# Editing a nanobody against a DUF3284 domain-containing protein

The target, a DUF3284 domain-containing protein from Bacillota: MKLTRILKINEKEFYDFLENDLLSNIYQSSGKELSVEDIKKGLRYSKYDNNAHTRIDITILEYKRGEFYKAQIKSLMDTITISYETEVVDEGLRIIFNQNIESFEKEKHNKIMRMFSEAVYYGRMTDTLYDIEKKITNLREGIVEPVKPKPLEHQQLTNLFSKKSDRV

The starting nanobody: EVQLVESGGGLVQPGGSLRLSCAASGGTLSRYAAGWFRQAPGKEREFVAAIFWIVGTTAYADSVKGRFTISADNSKNTAYLQMNSLKPEDTAVYYCAKPQLYGRFDWGQGTLVTVSS

In silico complex, binder last:
Amino acid sequence: MKLTRILKINEKEFYDFLENDLLSNIYQSSGKELSVEDIKKGLRYSKYDNNAHTRIDITILEYKRGEFYKAQIKSLMDTITISYETEVVDEGLRIIFNQNIESFEKEKHNKIMRMFSEAVYYGRMTDTLYDIEKKITNLREGIVEPVKPKPLEHQQLTNLFSKKSDRV
Amino acid sequence: EVQLVESGGGLVQPGGSLRLSCAASGGTLSRYAAGWFRQAPGKEREFVAAIFWIVGTTAYADSVKGRFTISADNSKNTAYLQMNSLKPEDTAVYYCAKPQLYGRFDWGQGTLVTVSS
Repeated sequence: MKLTRILKINEKEFYDFLENDLLSNIYQSSGKELSVEDIKKGLRYSKYDNNAHTRIDITILEYKRGEFYKAQIKSLMDTITISYETEVVDEGLRIIFNQNIESFEKEKHNKIMRMFSEAVYYGRMTDTLYDIEKKITNLREGIVEPVKPKPLEHQQLTNLFSKKSDRV
Repeated sequence: EVQLVESGGGLVQPGGSLRLSCAASGGTLSRYAAGWFRQAPGKEREFVAAIFWIVGTTAYADSVKGRFTISADNSKNTAYLQMNSLKPEDTAVYYCAKPQLYGRFDWGQGTLVTVSS
């Protein structure tokens, strides 16, 4: 599944956000204080998703600051491979967001139900990108973000599990 | 929390028409997809029609193709099902649906459509 959007942010802002979010998630889940230099192929961590009552394993498959990020997110329910590819354009930052959802590769029966499921993931991918843009814009303007249970993390990309309400 | 409320059901003779509405409140109707399903007495709930905004397409069950049309008005937060050339086998409770993960849906309460001569 592929989503392309132009966000009103710059390249430095996006990758600073991505790195800080990742390091914060690792610290909150494991107590490990990693640095930007530790963000590379093979970095792996686990966390518990309180909303879905399940553990997820995250493995960084590829990372090159300014170009692309690729990770595998594994749970009991599914394995998802995500990637961000970025390009600086006149209007801002073009992001090519890819998801490969293993359960979709195995689904053989109901094309209509598959189309509904895909639409939900496209909605969540869209929300993830615009939530990132909003958080970066707030940081740029010195606005204190509303208190959340957790930072904008891989949770937006791991929201495979239902929330209490659908915001789409 | 999104609430879905169907309206426009009723009694109609074969060959007649009805227009169903699905109004969303407490949130937006999904801008990515919305669907209509139906359940006849003693049968499982079955797919009728869907609209998929991101891919820009619609889909219909074979039994309703050419007779039913799904549409939406985002400014009114409402989806519609135009049902033409109604047949007795179209008699069912019609449900509006908003998709969630894992094949789950948010459902409306349903509106009864009876097609009887």

The site is mostly helical and runs from target Ile112 to Asp127. At the start, binder Ala33, Phe37, Phe47, Ala50, Phe52, Pro99 and Phe105 surround target Phe116. CDR1 lies over target Ala119 and Gly123, CDR2 reaches Tyr122, and CDR3 covers Val120, Tyr121 and Arg124.

All structures and binding outcomes here come from computation rather than experiment. Numbering is sequential along each chain, not by an antibody scheme. Each step edits the best design so far, the parent.

## Step 1: S30H and Y32R

With S30H and Y32R in CDR1, the modelled complex seems more tightly bound. Binder Tyr32 rests against target Ala119 and Gly123. Arg32 instead lies along Val120 and Gly123, hydrogen-bonds to the Gly123 backbone and forms a salt bridge with Asp127. Neither serine nor histidine at binder position 30 makes a lasting contact, so the arginine is the likelier cause, though the edits are not separated. Both carry forward.

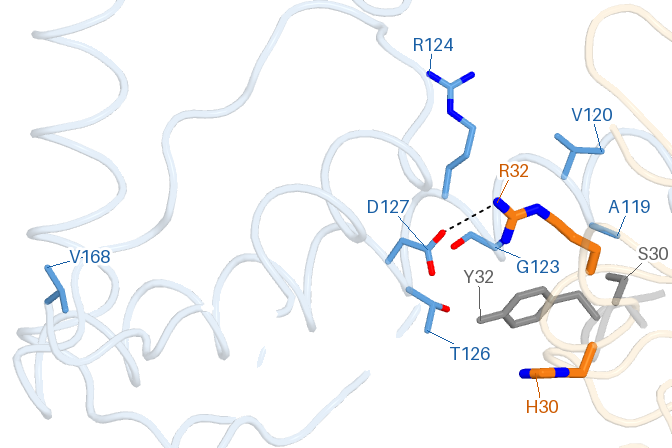
Y32R and S30H near target Val120, Gly123 and Asp127, with old side chains gray, new ones orange and target residues blue. Dashes in these pictures mark polar contacts in a single prediction; the text counts only contacts that most of the models share.

## Step 2: A50R

A50R in CDR2 is predicted to be strongly unfavorable for binding. Binder Ala50 sits against target Phe116, and the arginine variant has no reliable pose. A long, charged side chain probably cannot fit in this hydrophobic cluster. The parent stays.

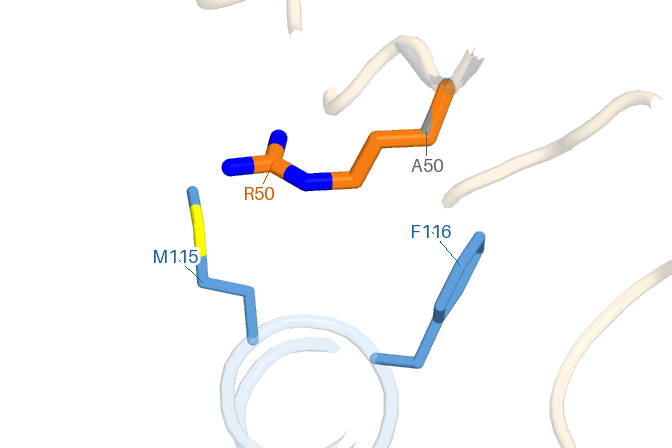
A50R overlaid on the parent's pose, beside target Met115 and Phe116.

## Step 3: A34W and I54L

Together, A34W and I54L give a looser predicted binder than the parent. Binder position 34 only grazes target Phe116 as either residue, and Leu54 meets target Tyr122 as Ile54 does. However, the pose shifts and binder Val55 loses Tyr122. The tryptophan's bulk or the leucine's different branching could be responsible, and neither is kept.

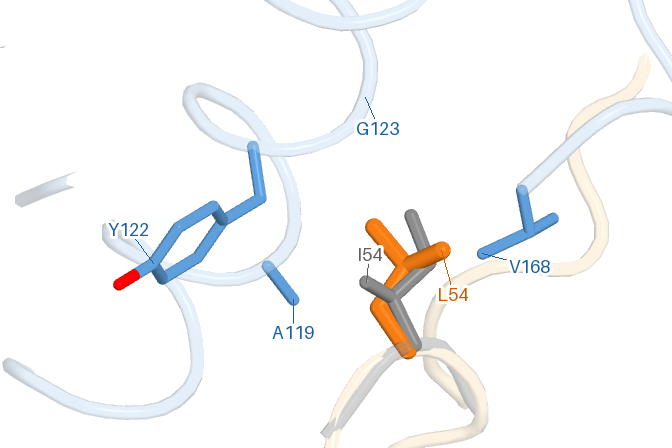
I54L near target Tyr122, with the old binder overlaid on the new pose.

## Step 4: R31S and P99V

After R31S and P99V, predicted affinity falls sharply. In the parent, binder Arg31 pairs with target Asp127, and Pro99 lies against target Phe116 and Val120. The variant finds no dependable pose. It gives up both a salt bridge and a ring that may brace CDR3, and this step cannot apportion the loss. Both edits are dropped.

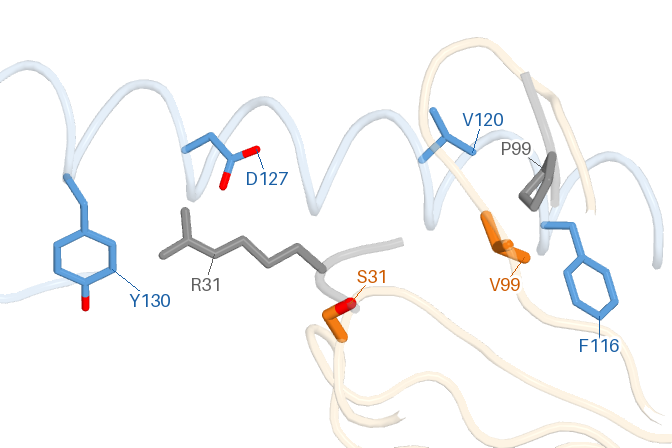
R31S and P99V with target Phe116, Val120 and Asp127.

## Step 5: G103E

With G103E in CDR3, the modelled complex seems about as tightly bound as before. Binder Gly103 just brushes target Ser117. Glu103 hydrogen-bonds to target His109 and lies against it and Met113, but also approaches the like-charged Glu107, while binder Tyr102 loses target Met77. Gains and costs plausibly cancel, and the parent stays.

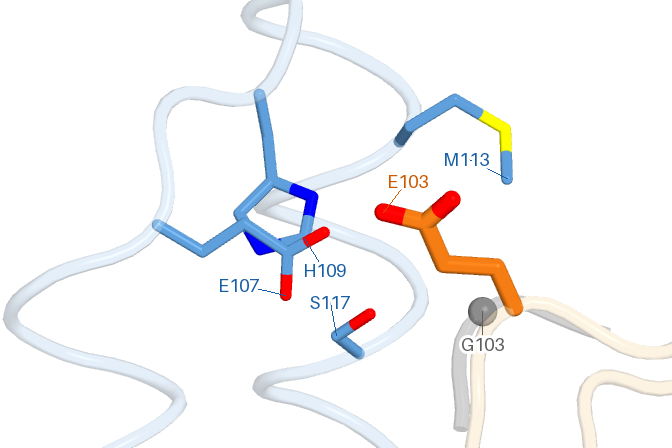
G103E among target Glu107, His109 and Met113.

## Step 6: L101F

L101F in CDR3 is predicted to be neutral for binding. Leucine and phenylalanine both cover target Val120, Tyr121 and Arg124, so this patch seems to accept either an aliphatic or an aromatic partner. Binder Phe37 also picks up target Met113, without evident benefit. The parent is unchanged.

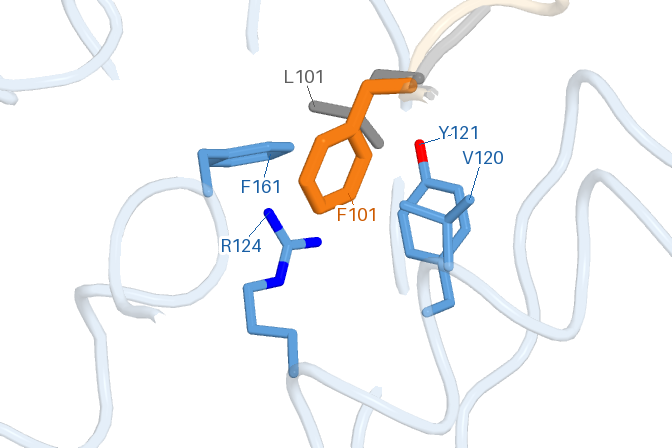
L101F against target Val120, Tyr121 and Arg124.

## Step 7: W53E and L101F

Combining W53E with L101F gives a tighter predicted binder than the parent. Binder Trp53 in CDR2 has no persistent contact, Glu53 only skims target Val168, and Phe101 keeps the leucine's partners. Elsewhere, binder Arg31 gains target Lys164, Phe52 gains Ala119, and Ala33 loses Phe116. Since L101F alone is neutral, W53E appears to make the difference, alone or in combination, perhaps by letting the loops resettle. Both carry forward.

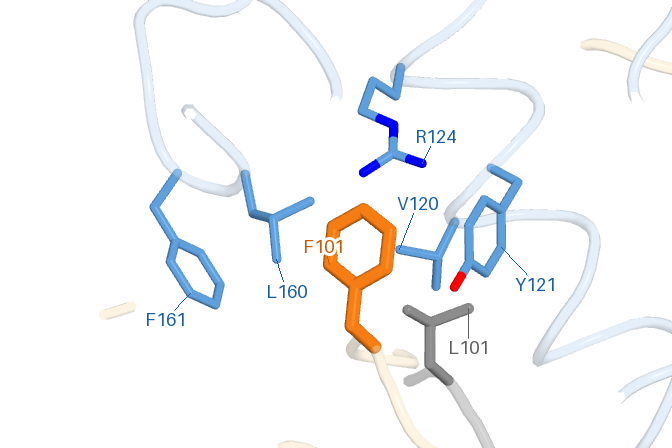
L101F with target Val120, Tyr121, Arg124, Leu160 and Phe161.

## Step 8: R32S and F101W

After R32S and F101W, predicted affinity holds about steady. Binder Ser32 gives up the arginine's contacts with target Gly123 and Asp127, but escapes the nearby positive charge of Lys164 and hydrogen-bonds to the Ala119 backbone. Trp101 covers the same patch as Phe101, and binder Arg31 loses target Lys164 and Ser165. The salt bridge thus seems replaceable, at least alongside the tryptophan. Neither edit is kept.

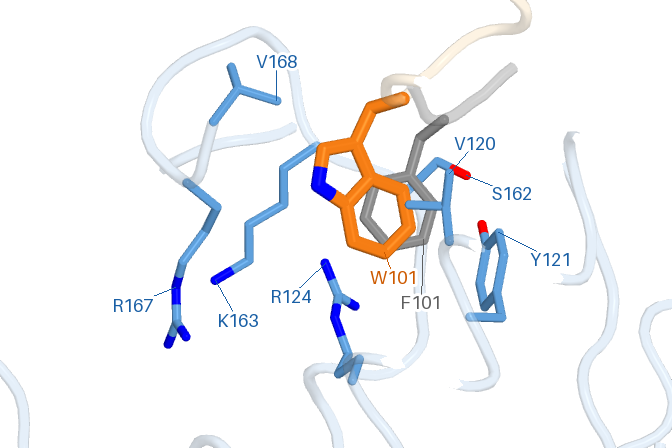
F101W against target Val120, Tyr121 and Arg124.

## Step 9: G35Y and F105M

With G35Y and F105M, the modelled complex seems far more loosely bound. Binder Gly35 sits at the edge of target Phe116, and Phe105 lies against target Met113 and Phe116. No convincing pose emerges for the variant. Tyrosine may overfill the space around Phe116, methionine may be a poor substitute for a flat ring, or both. The parent stays.

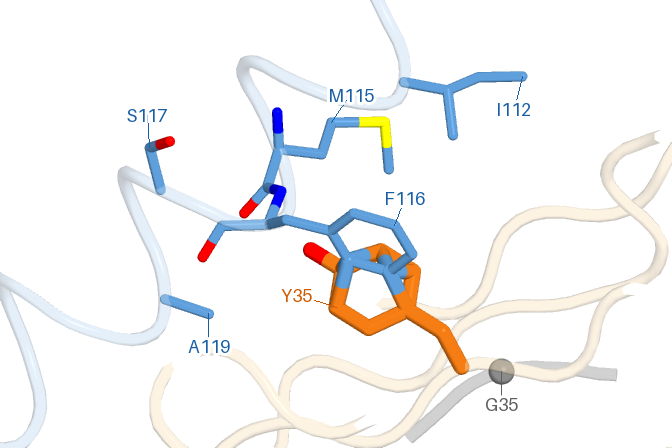
G35Y near target Met115, Phe116 and Ala119.

## Step 10: P99L and F101L

The pair P99L and F101L is predicted to be strongly unfavorable for binding. The parent's Pro99 and Phe101 span target Phe116, Val120, Tyr121 and Arg124, and the variant cannot be placed reliably. Leucine serves at binder position 101 in earlier parents, so suspicion falls on losing the proline, which step 4 also removes. Both edits are discarded.

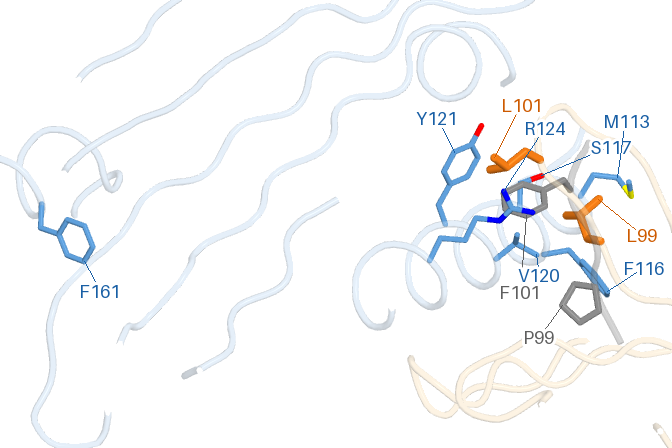
P99L and F101L with target Phe116, Val120, Tyr121 and Arg124.

## Step 11: R31D and F52Y

R31D with F52Y gives a much looser predicted binder than the parent. Binder Arg31 here hydrogen-bonds to the backbone of target Lys164 and Ser165 and pairs with Asp166, while binder Phe52 lies over target Met115, Phe116 and Ala119. The variant has no trustworthy pose. The new aspartate could repel Asp166, or the tyrosine hydroxyl could be buried against nonpolar surface. Neither is kept.

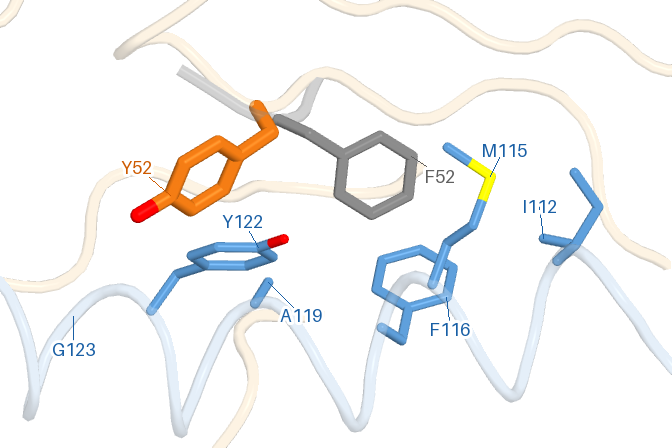
F52Y overlaid on the parent's pose, near target Met115, Phe116 and Ala119.

## Step 12: Y102L

After Y102L in CDR3, predicted affinity is essentially maintained. Binder Tyr102 touches target Met77, whereas Leu102 has no regular partner, and binder Arg31 slips off target Ser165. The Met77 contact therefore looks dispensable. The parent stays.

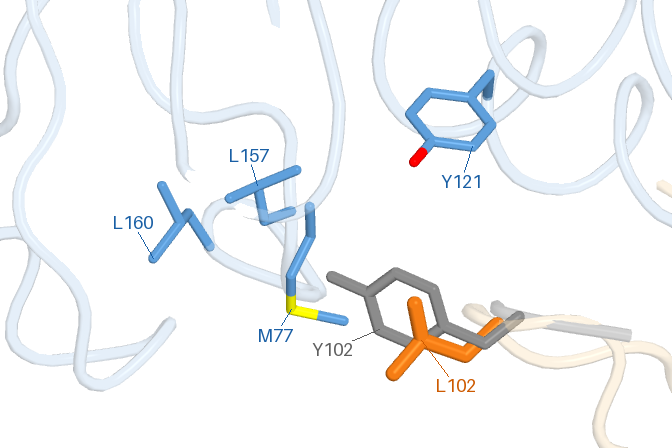
Y102L near target Met77, Tyr121 and Leu160.

## Step 13: R31S

With R31S alone, the modelled complex seems more tightly bound. Binder Arg31 reaches out to target Lys164, Ser165 and Asp166, whereas Ser31 settles against Ala119 and Val120 on the helix. Binder Leu29 gains Val120 too, although Arg32 loses Gly123. The small side chain probably lets CDR1 lie closer to the helix. This also points to P99V as the trouble in step 4, though the parent differs. R31S carries forward.

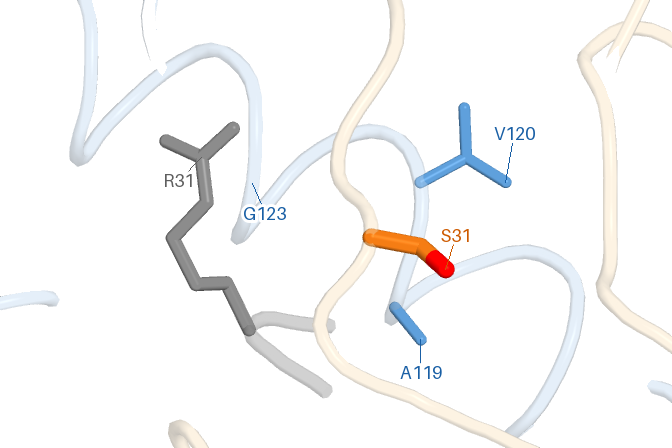
R31S near target Ala119, Val120 and Gly123, with the old binder overlaid on the new pose.

## Step 14: A33D

A33D in CDR1 is predicted to be strongly unfavorable for binding. Binder Ala33 makes only glancing contact with target Ala119. Asp33 presses against it, the pose shifts, and binder Leu29 and Ser31 lose their contacts with the helix. A carboxylate on this nonpolar surface probably pays for shedding water without finding a partner. The edit is dropped.

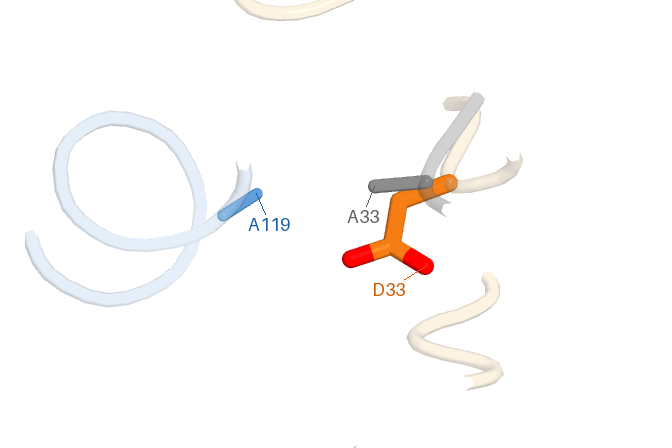
A33D beside target Ala119.

## Step 15: Y102T

Y102T gives a looser predicted binder than the parent. Binder Thr102 leaves target Met77 and only grazes Ser165, and the pose shifts. Binder His30 gains a hydrogen bond to target Asp127, but Arg32 loses its salt bridge there, Leu29 loses Val120, and Phe101 loses Tyr121. Leucine also gives up Met77 at no apparent cost, so the short, β-branched threonine may instead disturb the shape of CDR3. The parent stays.

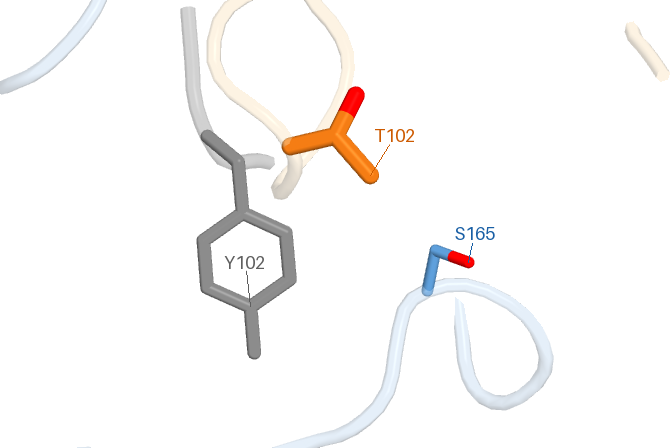
Y102T near target Ser165, with the old binder overlaid on the new pose.

## The resulting design

The best design comes from step 13 and carries S30H, R31S, Y32R, W53E and L101F. It is predicted to bind far more tightly than the start, with a confidently modelled interface.

Its sequence: EVQLVESGGGLVQPGGSLRLSCAASGGTLHSRAAGWFRQAPGKEREFVAAIFEIVGTTAYADSVKGRFTISADNSKNTAYLQMNSLKPEDTAVYYCAKPQFYGRFDWGQGTLVTVSS

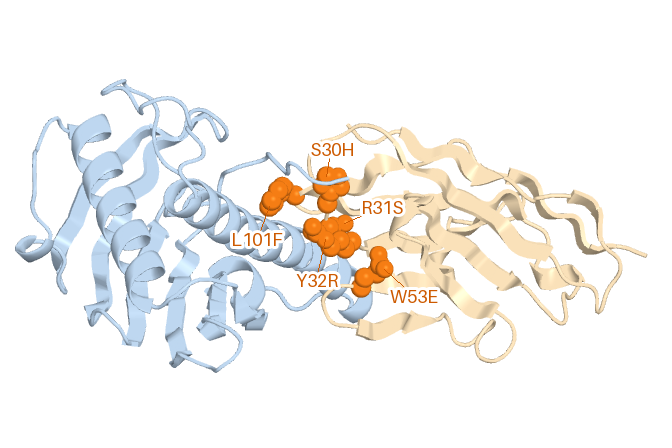
The whole final complex, with the target pale blue, the binder pale orange and side chains that differ from the start as orange spheres.

## What this target wants

The predictions favor a close, hydrophobic fit around target Phe116, supplied by binder Phe37, Phe47, Ala50, Phe52, Pro99 and Phe105, with Ile54 and Val55 against target Tyr122. Over target Val120, Tyr121 and Arg124, binder position 101 takes a sizeable hydrophobic side chain: leucine, phenylalanine or probably tryptophan.

In CDR1, they favor serine at 31, which sits with Leu29 against target Val120. Arginine at 32 suits target Asp127, though it appears replaceable. Glutamate is preferred to tryptophan at binder position 53, at least alongside Phe101, and tyrosine or leucine to threonine at 102.

The clearest predicted penalties come from putting charged residues against the nonpolar face of the helix, as with binder Arg50 and Asp33. Replacing Pro99 also looks costly. Added bulk at binder positions 34 and 35 and the edits I54L, R31D, F52Y and F105M warrant caution, although each of these is seen only with a second edit.